Student: The target is a bacterial cytoplasmic protein: MKNVVLFAFRGDSMCFIHVLLYGIELSESGINIRVVLEGESTKLIPELYNENSPLYNLAQKAIKLNLFEGVCKACSTMMGTIEEAKKRNLNILSDMSGHAGMARFINNGFEVITF

The starting minibinder is: GAIEMTLYLPMAYQRAMAGVRTVADARRAERQFAREVRAYIRELAAAGDSPEQRKIVRQARGQYNWIRRYMRRLREEIRRRQ

Co-folded model of the target and the binder:
Amino acid sequence: MKNVVLFAFRGDSMCFIHVLLYGIELSESGINIRVVLEGESTKLIPELYNENSPLYNLAQKAIKLNLFEGVCKACSTMMGTIEEAKKRNLNILSDMSGHAGMARFINNGFEVITF
Amino acid sequence: GAIEMTLYLPMAYQRAMAGVRTVADARRAERQFAREVRAYIRELAAAGDSPEQRKIVRQARGQYNWIRRYMRRLREEIRRRQ
């Protein structure tokens, strides 16, 4: 089985739609897929739960499929979304000096794709 | 279906924005997006009046308004760079 992790850095909602589309596609193809929100993408956390956002329907499907590995602690703190992430029970990742690291994925055979 | 509705507004946006380079292009894209999505929302509203259908229409309107604001911001960005 292939293991893939998508690291999303960009905070553009219309670009993030593609992260969700690939996450869902790969999951439904039987690939072990995880999604990590890093950098500016952590500002999008409220949109994942806002029915008025174009991200909403895809994000809710991704949540039901358990695709979200977690969100960067330092970045979500900086973007002001850490409390929303905690409220929504998203994993808070800080294994790289307060940021979400890649090493544990690479060491466990994940291909890392960045957006 | 639900998947088709999930993707309709993002896909309408992508179609409208294809090849946009200038402010004039962006204005045309905004008009195209508005025409297509308003027609789609009218069809959704006409399809029924159940609580579930009303929720779908509300969501589509909210997402439409969000994308319209996003497109205006992109047009302003294009104008500033030219």

Tutor: Every structure and verdict on binding here is a prediction, untested by experiment.

Student: The first step swaps Y13T, Q59F and Q63K. Binder Tyr13 rests on target Met14, Gln59 hydrogen-bonds to target Glu51, and Gln63 to the target backbone at Glu51 and Ser53. What happens?

Tutor: By the model, this is much less likely to bind, and it has no reliable placement. Lost hydrogen bonds and packing could both contribute. The start remains our reference, the best design so far.

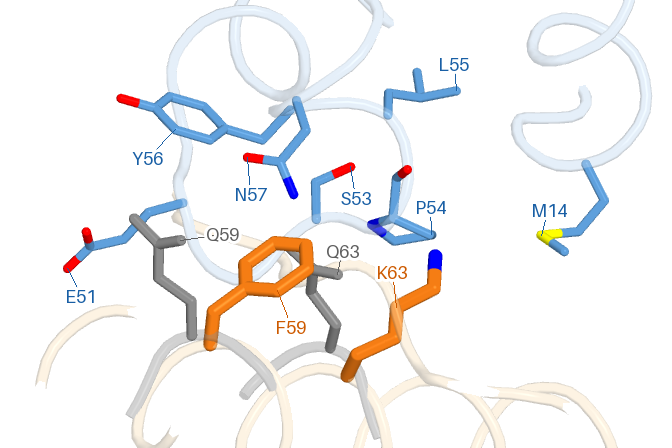
Q63K and Q59F overlaid on the earlier pose near target Glu51, Ser53 and Pro54, with old side chains gray, new ones orange and target residues blue. Each close-up shows one of several predicted models, with close polar atoms joined by dashes; only those that persist from model to model count as bonds in the text.

Student: What about R58K and G62D? Both original residues only graze target Asn52.

Tutor: Predicted chances of binding fall sharply, with no trustworthy pose. Such faint contacts explain little, though aspartate might be unwelcome near target Glu51.

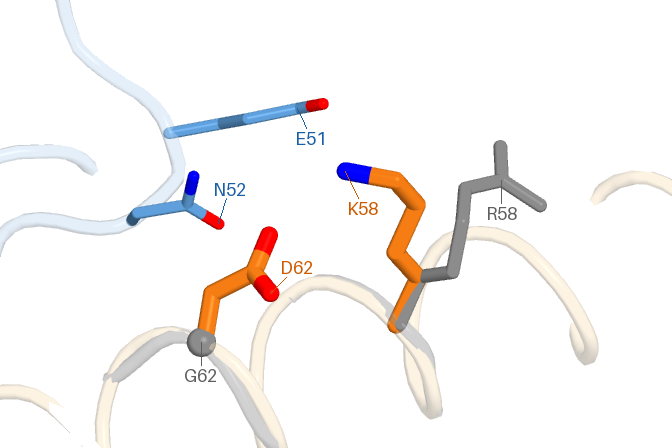
R58K and G62D overlaid on the earlier pose beside target Glu51 and Asn52.

Student: And I3R with Q63L? Ile3 brushes target Lys61, while Gln63, besides its hydrogen bonds, lies against target Asn52, Ser53 and Pro54.

Tutor: Binding again looks far less likely, and the model cannot place the binder confidently. Leucine's side chain cannot hydrogen-bond, and arginine may repel that lysine.

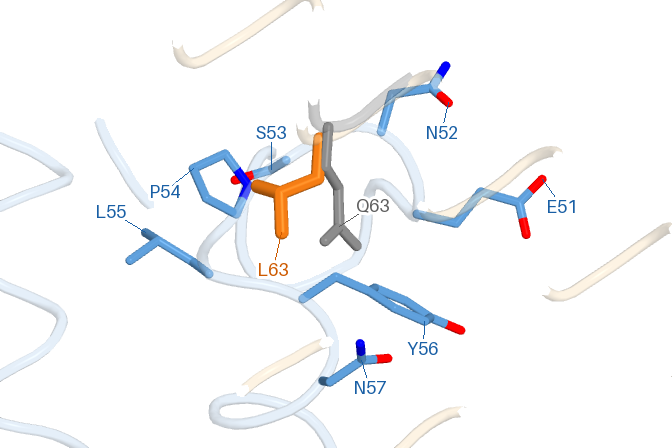
Q63L overlaid on the earlier pose along target Glu51 to Asn57.

Student: Next come Q59H and I67N. Gln59 bonds to target Glu51, and Ile67 sits against target Pro54.

Tutor: The model rates this much less likely to bind and finds no dependable pose. Histidine may miss glutamine's bond, and polar asparagine seems a poor partner for proline's hydrocarbon ring.

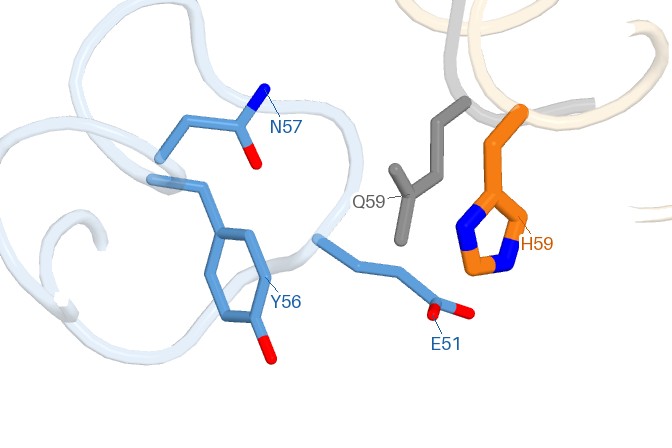
Q59H near target Glu51, Tyr56 and Asn57.

Student: Suppose we swap I3M and I67Y, at those contacts with target Lys61 and Pro54?

Tutor: That is less likely to bind, by the model, and its placement is uncertain. Tyrosine could be too bulky, but I cannot separate its effect from methionine's.

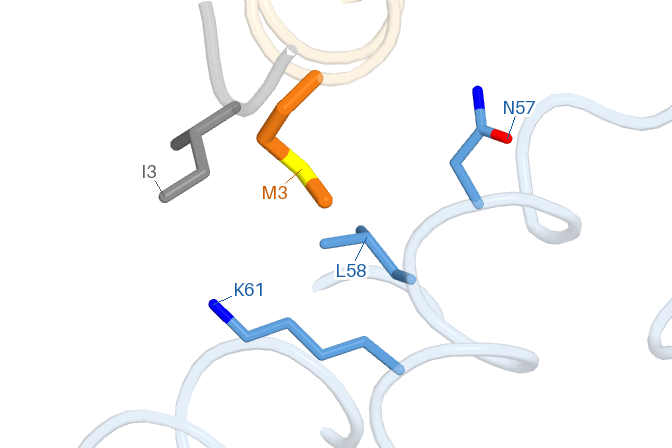
I3M near target Asn57, Leu58 and Lys61.

Student: How about P10F and Y70K? Pro10 touches target Ile17. Tyr70 hydrogen-bonds to target Asp12 and lies against it and Met14.

Tutor: The model finds this much more likely to bind, so it becomes the reference. Phe10 spreads across target Met14, Ile17 and His18, while Lys70 forms a salt bridge with target Asp12. Binder Thr6 gains a hydrogen bond to target Asn57, though it and Leu7 ease off target Leu58. The ring probably buries more greasy surface, and removing proline may steady the first helix, but either swap could contribute.

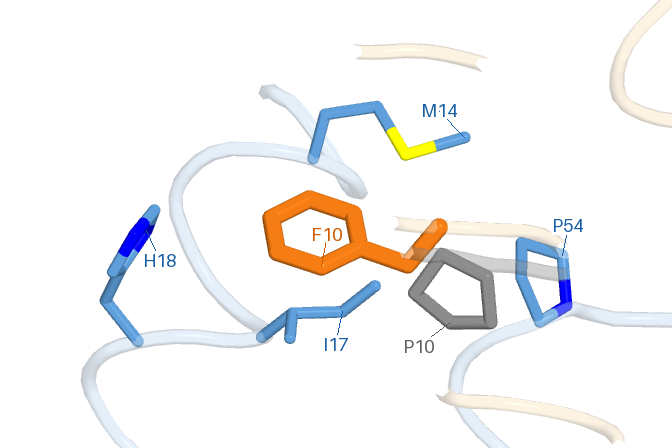
P10F against target Met14, Ile17 and His18.

Student: From there, what do Q63D and K70R do? Gln63 still holds the target backbone, and Lys70 pairs with target Asp12.

Tutor: They leave it far less likely to bind, with no convincing pose in the model. Arginine keeps the positive charge, so I suspect aspartate, which is short and cannot donate hydrogen bonds to backbone carbonyls.

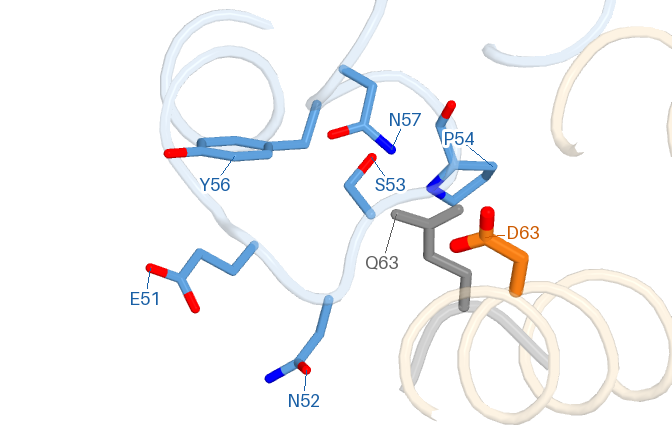
Q63D beside target Glu51, Ser53 and Pro54.

Student: Then Q63N and I67V? Gln63 has its backbone bonds, and Ile67 now touches target Met14 as well as Pro54.

Tutor: Predicted binding becomes less likely. Asn63 still bonds to the target backbone, but both shortened residues lose their packing on target Pro54, and binder Gln59 loses its bond to target Glu51. Reach seems to matter alongside chemistry.

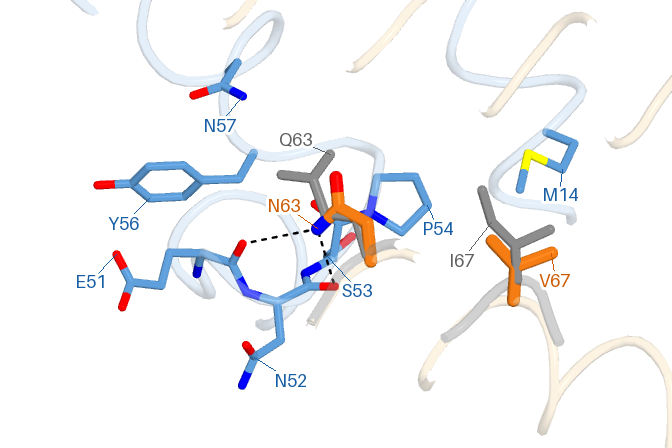
Q63N and I67V around target Met14, Ser53 and Pro54.

Student: Now Q14E, K70Y and L74E. Gln14 skims target His18, Lys70 has its salt bridge to target Asp12, and Leu74 makes no lasting contact.

Tutor: This one is more likely to bind, by the model, and all three swaps enter the reference. The restored Tyr70 hydrogen-bonds to target Asp12 and packs against it and Met14. Neither glutamate adds a contact, so the cause is unclear. Since Lys70 proves dispensable, Phe10 probably drove the earlier gain.

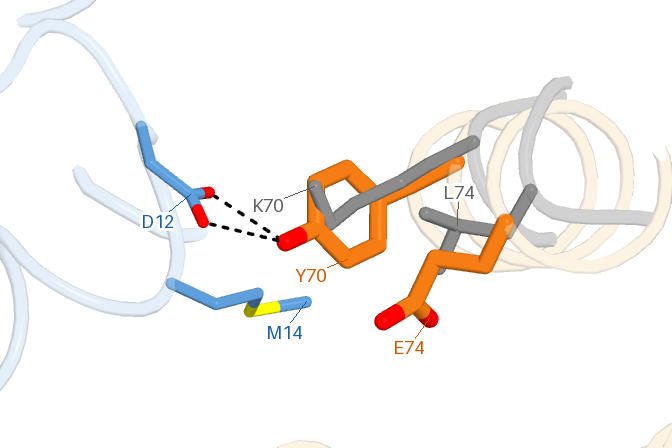
K70Y and L74E with target Asp12 and Met14.

Student: What of A2L and R58Y? Ala2 just reaches target Asn57, and Arg58 now forms a salt bridge with target Glu51.

Tutor: The predicted likelihood of binding is about the same, so the reference stays. Leu2 leans on target Asn57 and Tyr58 on target Glu51. The added packing may offset the lost salt bridge.

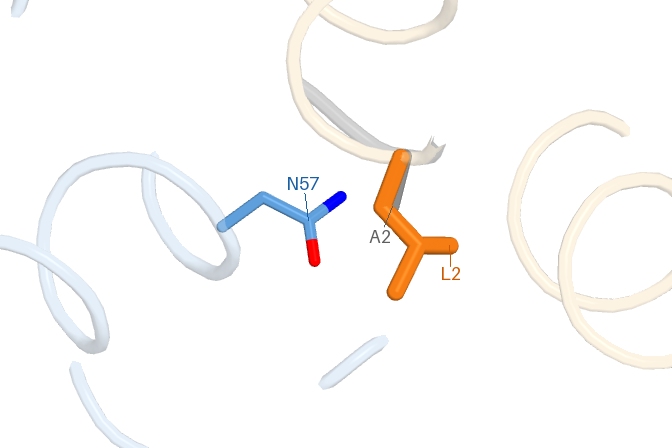
A2L beside target Asn57.

Student: And F10W with Q63E? Phe10 covers target Met14, Ile17 and His18, and Gln63 bonds to the target backbone.

Tutor: Binding is much less likely in the model. Trp10 covers the same patch, but Glu63 gives up the backbone bonds for one to target Asn57. Binder Gln59 also leaves target Glu51, and Ile67 leaves target Pro54. Glutamate has glutamine's shape without its hydrogen-bond donor, making it the likelier cause.

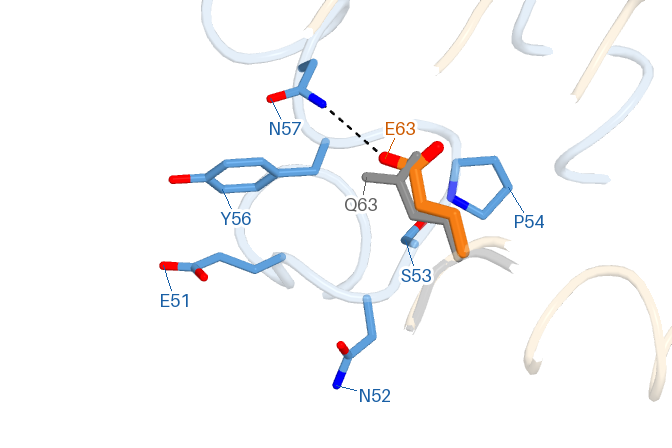
Q63E near target Glu51, Ser53 and Asn57.

Student: Consider I3V, E14D and Q63L. Ile3 now rests on target Asn57 and Lys61, Glu14 grazes target His18, and Gln63 is on its usual stretch of backbone.

Tutor: The model makes this far less likely to bind. Asp14 gains a hydrogen bond to target His18, but Val3 keeps only target Lys61, and Leu63 only target Pro54. Binder Arg58 and Gln59 release target Glu51, which pairs with binder Lys55 instead. The new polar contacts apparently cannot replace the old network.

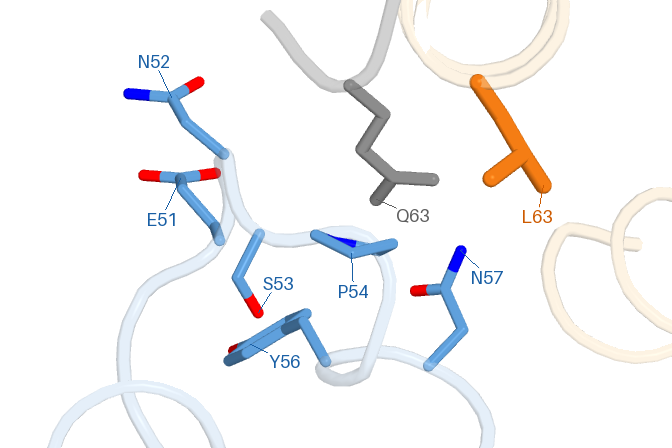
Q63L with target Glu51, Ser53 and Pro54.

Student: What about L7F, F10S and Q59G? Leu7 brushes target Leu21 and Leu58, Phe10 covers the patch around target Ile17, and Gln59 bonds to target Glu51 and Asn57.

Tutor: Its modelled chance of binding drops steeply. Phe7 adds no real packing, Ser10 touches only target Ile17, and Gly59 holds nothing steadily. Binder Arg58 and Gln63 also lose their links to target Glu51. Stripping both greasy and polar contacts probably explains it.

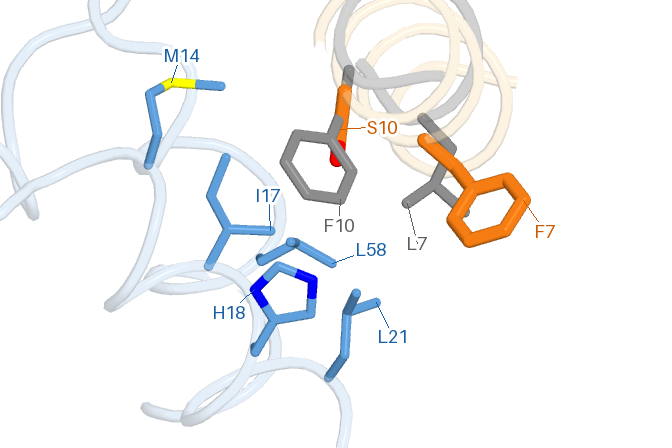
F10S and L7F near target Met14, Ile17, His18 and Leu21.

Student: How do A2V and M5F fare? Ala2 and Met5 both lie just within reach of target Asn57.

Tutor: They make binding less likely, by the model. Val2 packs against that asparagine, while Phe5 only skims it. The contacts don't explain the decline.

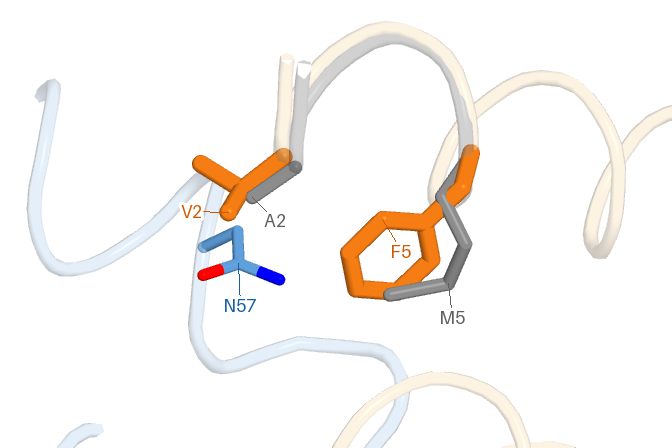
A2V and M5F beside target Asn57.

Student: And T6S with Q59V? Thr6 and Gln59 both hydrogen-bond to target Asn57, and Gln59 also to target Glu51.

Tutor: The prediction is a design less likely to bind. Ser6 keeps its bond, and binder Gln63 picks up one to target Asn57, but Val59 merely rests on target Glu51. Losing the amide at 59 is the more plausible cost.

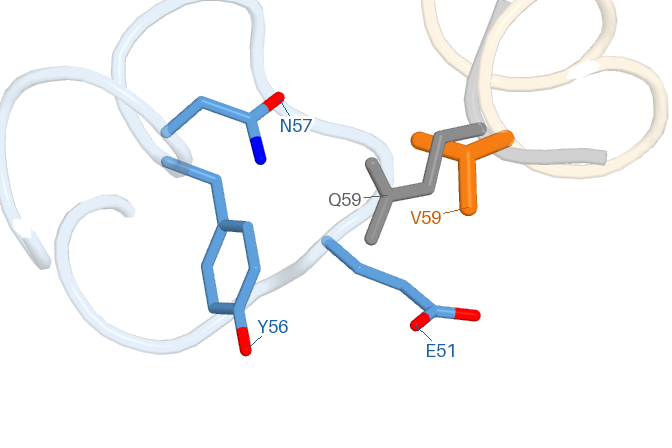
Q59V near target Glu51, Tyr56 and Asn57.

Student: Take Y13N and I67T. Tyr13 lies on target Met14, and Ile67 on target Pro54.

Tutor: Here the model judges binding less likely. Both replacements only graze target Met14, and binder Glu74 ends up near the like-charged target Asp12. Small polar side chains probably leave this hydrophobic surface poorly covered.

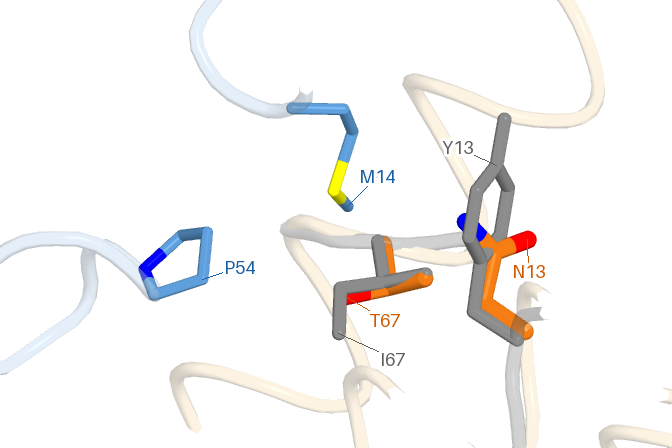
I67T and Y13N near target Met14 and Pro54.

Student: What happens with A2Y and Q63R? Ala2 brushes target Asn57, and Gln63 bonds to the target backbone beside Pro54.

Tutor: The design becomes much less likely to bind, by the model. Yet Tyr2 packs on target Asn57, and Arg63 keeps the backbone bonds and adds one to that asparagine. Packing is lost between position 63 and target Asn52, and between binder Ile67 and target Pro54. Arginine may be too large, though the contacts hardly explain so big a drop.

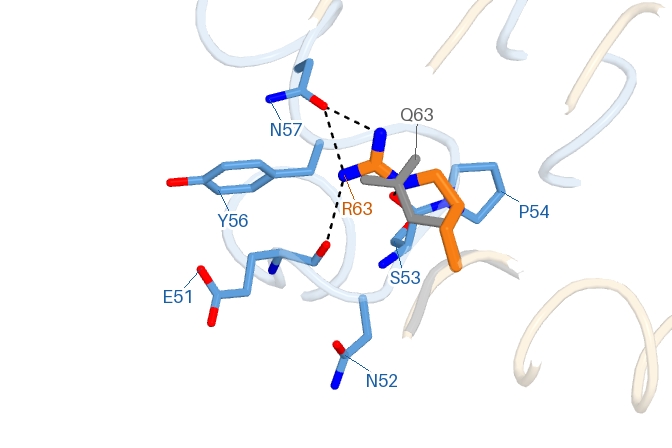
Q63R near target Glu51, Ser53, Pro54 and Asn57.

Student: And F10Y, R58Y and Q63M? Phe10 sits on target Met14, Ile17 and His18, Arg58 pairs with target Glu51, and Gln63 bonds to the backbone there.

Tutor: Modelled binding is less likely. Tyr10 keeps the patch and adds a hydrogen bond to target His18. However, Tyr58 only grazes target Glu51, binder Gln59 lets go of it, and Met63 retains just target Pro54. Tyr58 appeared earlier without net harm, so I mainly suspect methionine.

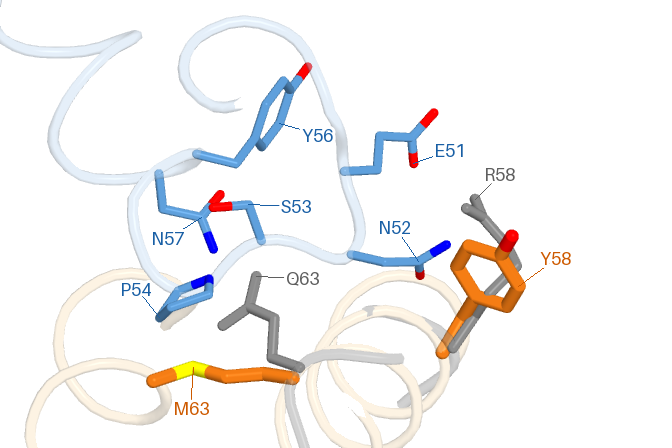
Q63M and R58Y near target Glu51, Asn52 and Pro54.

Student: What about K55E and G62E? Lys55 lightly touches target Glu51, and Gly62 target Asn52.

Tutor: By the model, they lower the likelihood of binding. Glu62 packs on target Asn52, but Glu55 puts negative charge beside target Glu51, and binder Gln59 loses its hold there. Repulsion is a reasonable explanation.

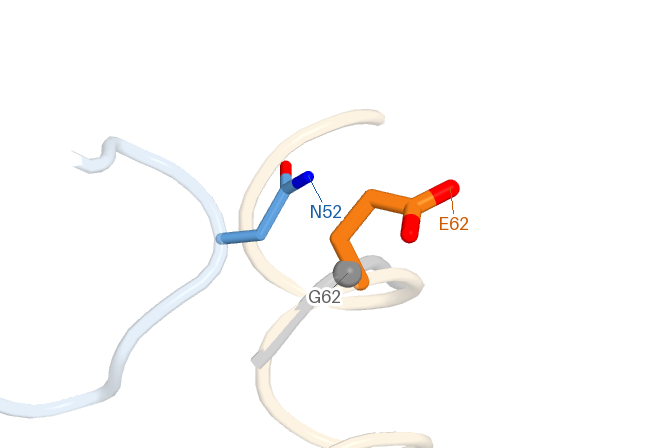
G62E beside target Asn52.

Student: Which design comes out best overall?

Tutor: The reference carrying P10F, Q14E and L74E, with Tyr70 restored. It has a confidently predicted interface and is far more likely to bind than the start, by the model: GAIEMTLYLFMAYERAMAGVRTVADARRAERQFAREVRAYIRELAAAGDSPEQRKIVRQARGQYNWIRRYMRREREEIRRRQ

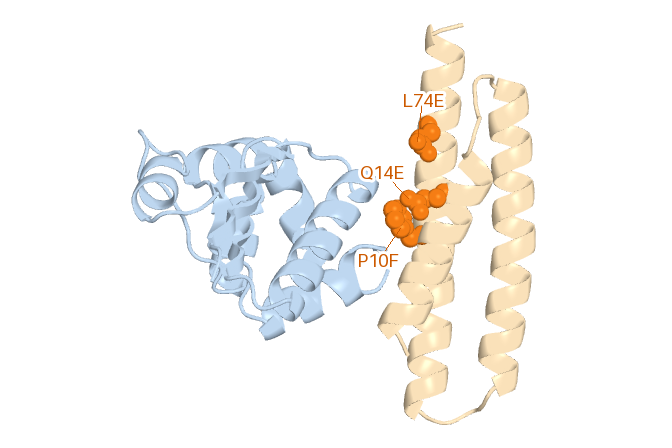
The final complex, with the target pale blue, the binder pale orange and side chains that differ from the start as orange spheres.

Student: So what does this target want from a binder?

Tutor: The predictions favor hydrophobic cover beside a closely fitted polar network, though the swaps came in groups, so individual roles are inferred. On the binder's first helix, that means an aromatic ring at 10, best supported for phenylalanine, over target Met14, Ile17 and His18. Tyr13 also covers target Met14, Ile3 rests on target Asn57 and Lys61, and a hydroxyl at 6 bonds to target Asn57.

On the third helix, they favor Gln63 for the target backbone at Glu51 and Ser53, and Gln59 for target Glu51 and Asn57. Every design replacing either glutamine fares worse. Ile67 and the never-swapped Trp66 cover target Pro54, while Tyr70 meets target Asp12 and Met14. Arg58 pairs with target Glu51 but seems more replaceable.

The predictions discourage acidic side chains near target Glu51, small polar ones at 10, 13 or 67, and added bulk at the edge that costs the central hydrogen bonds.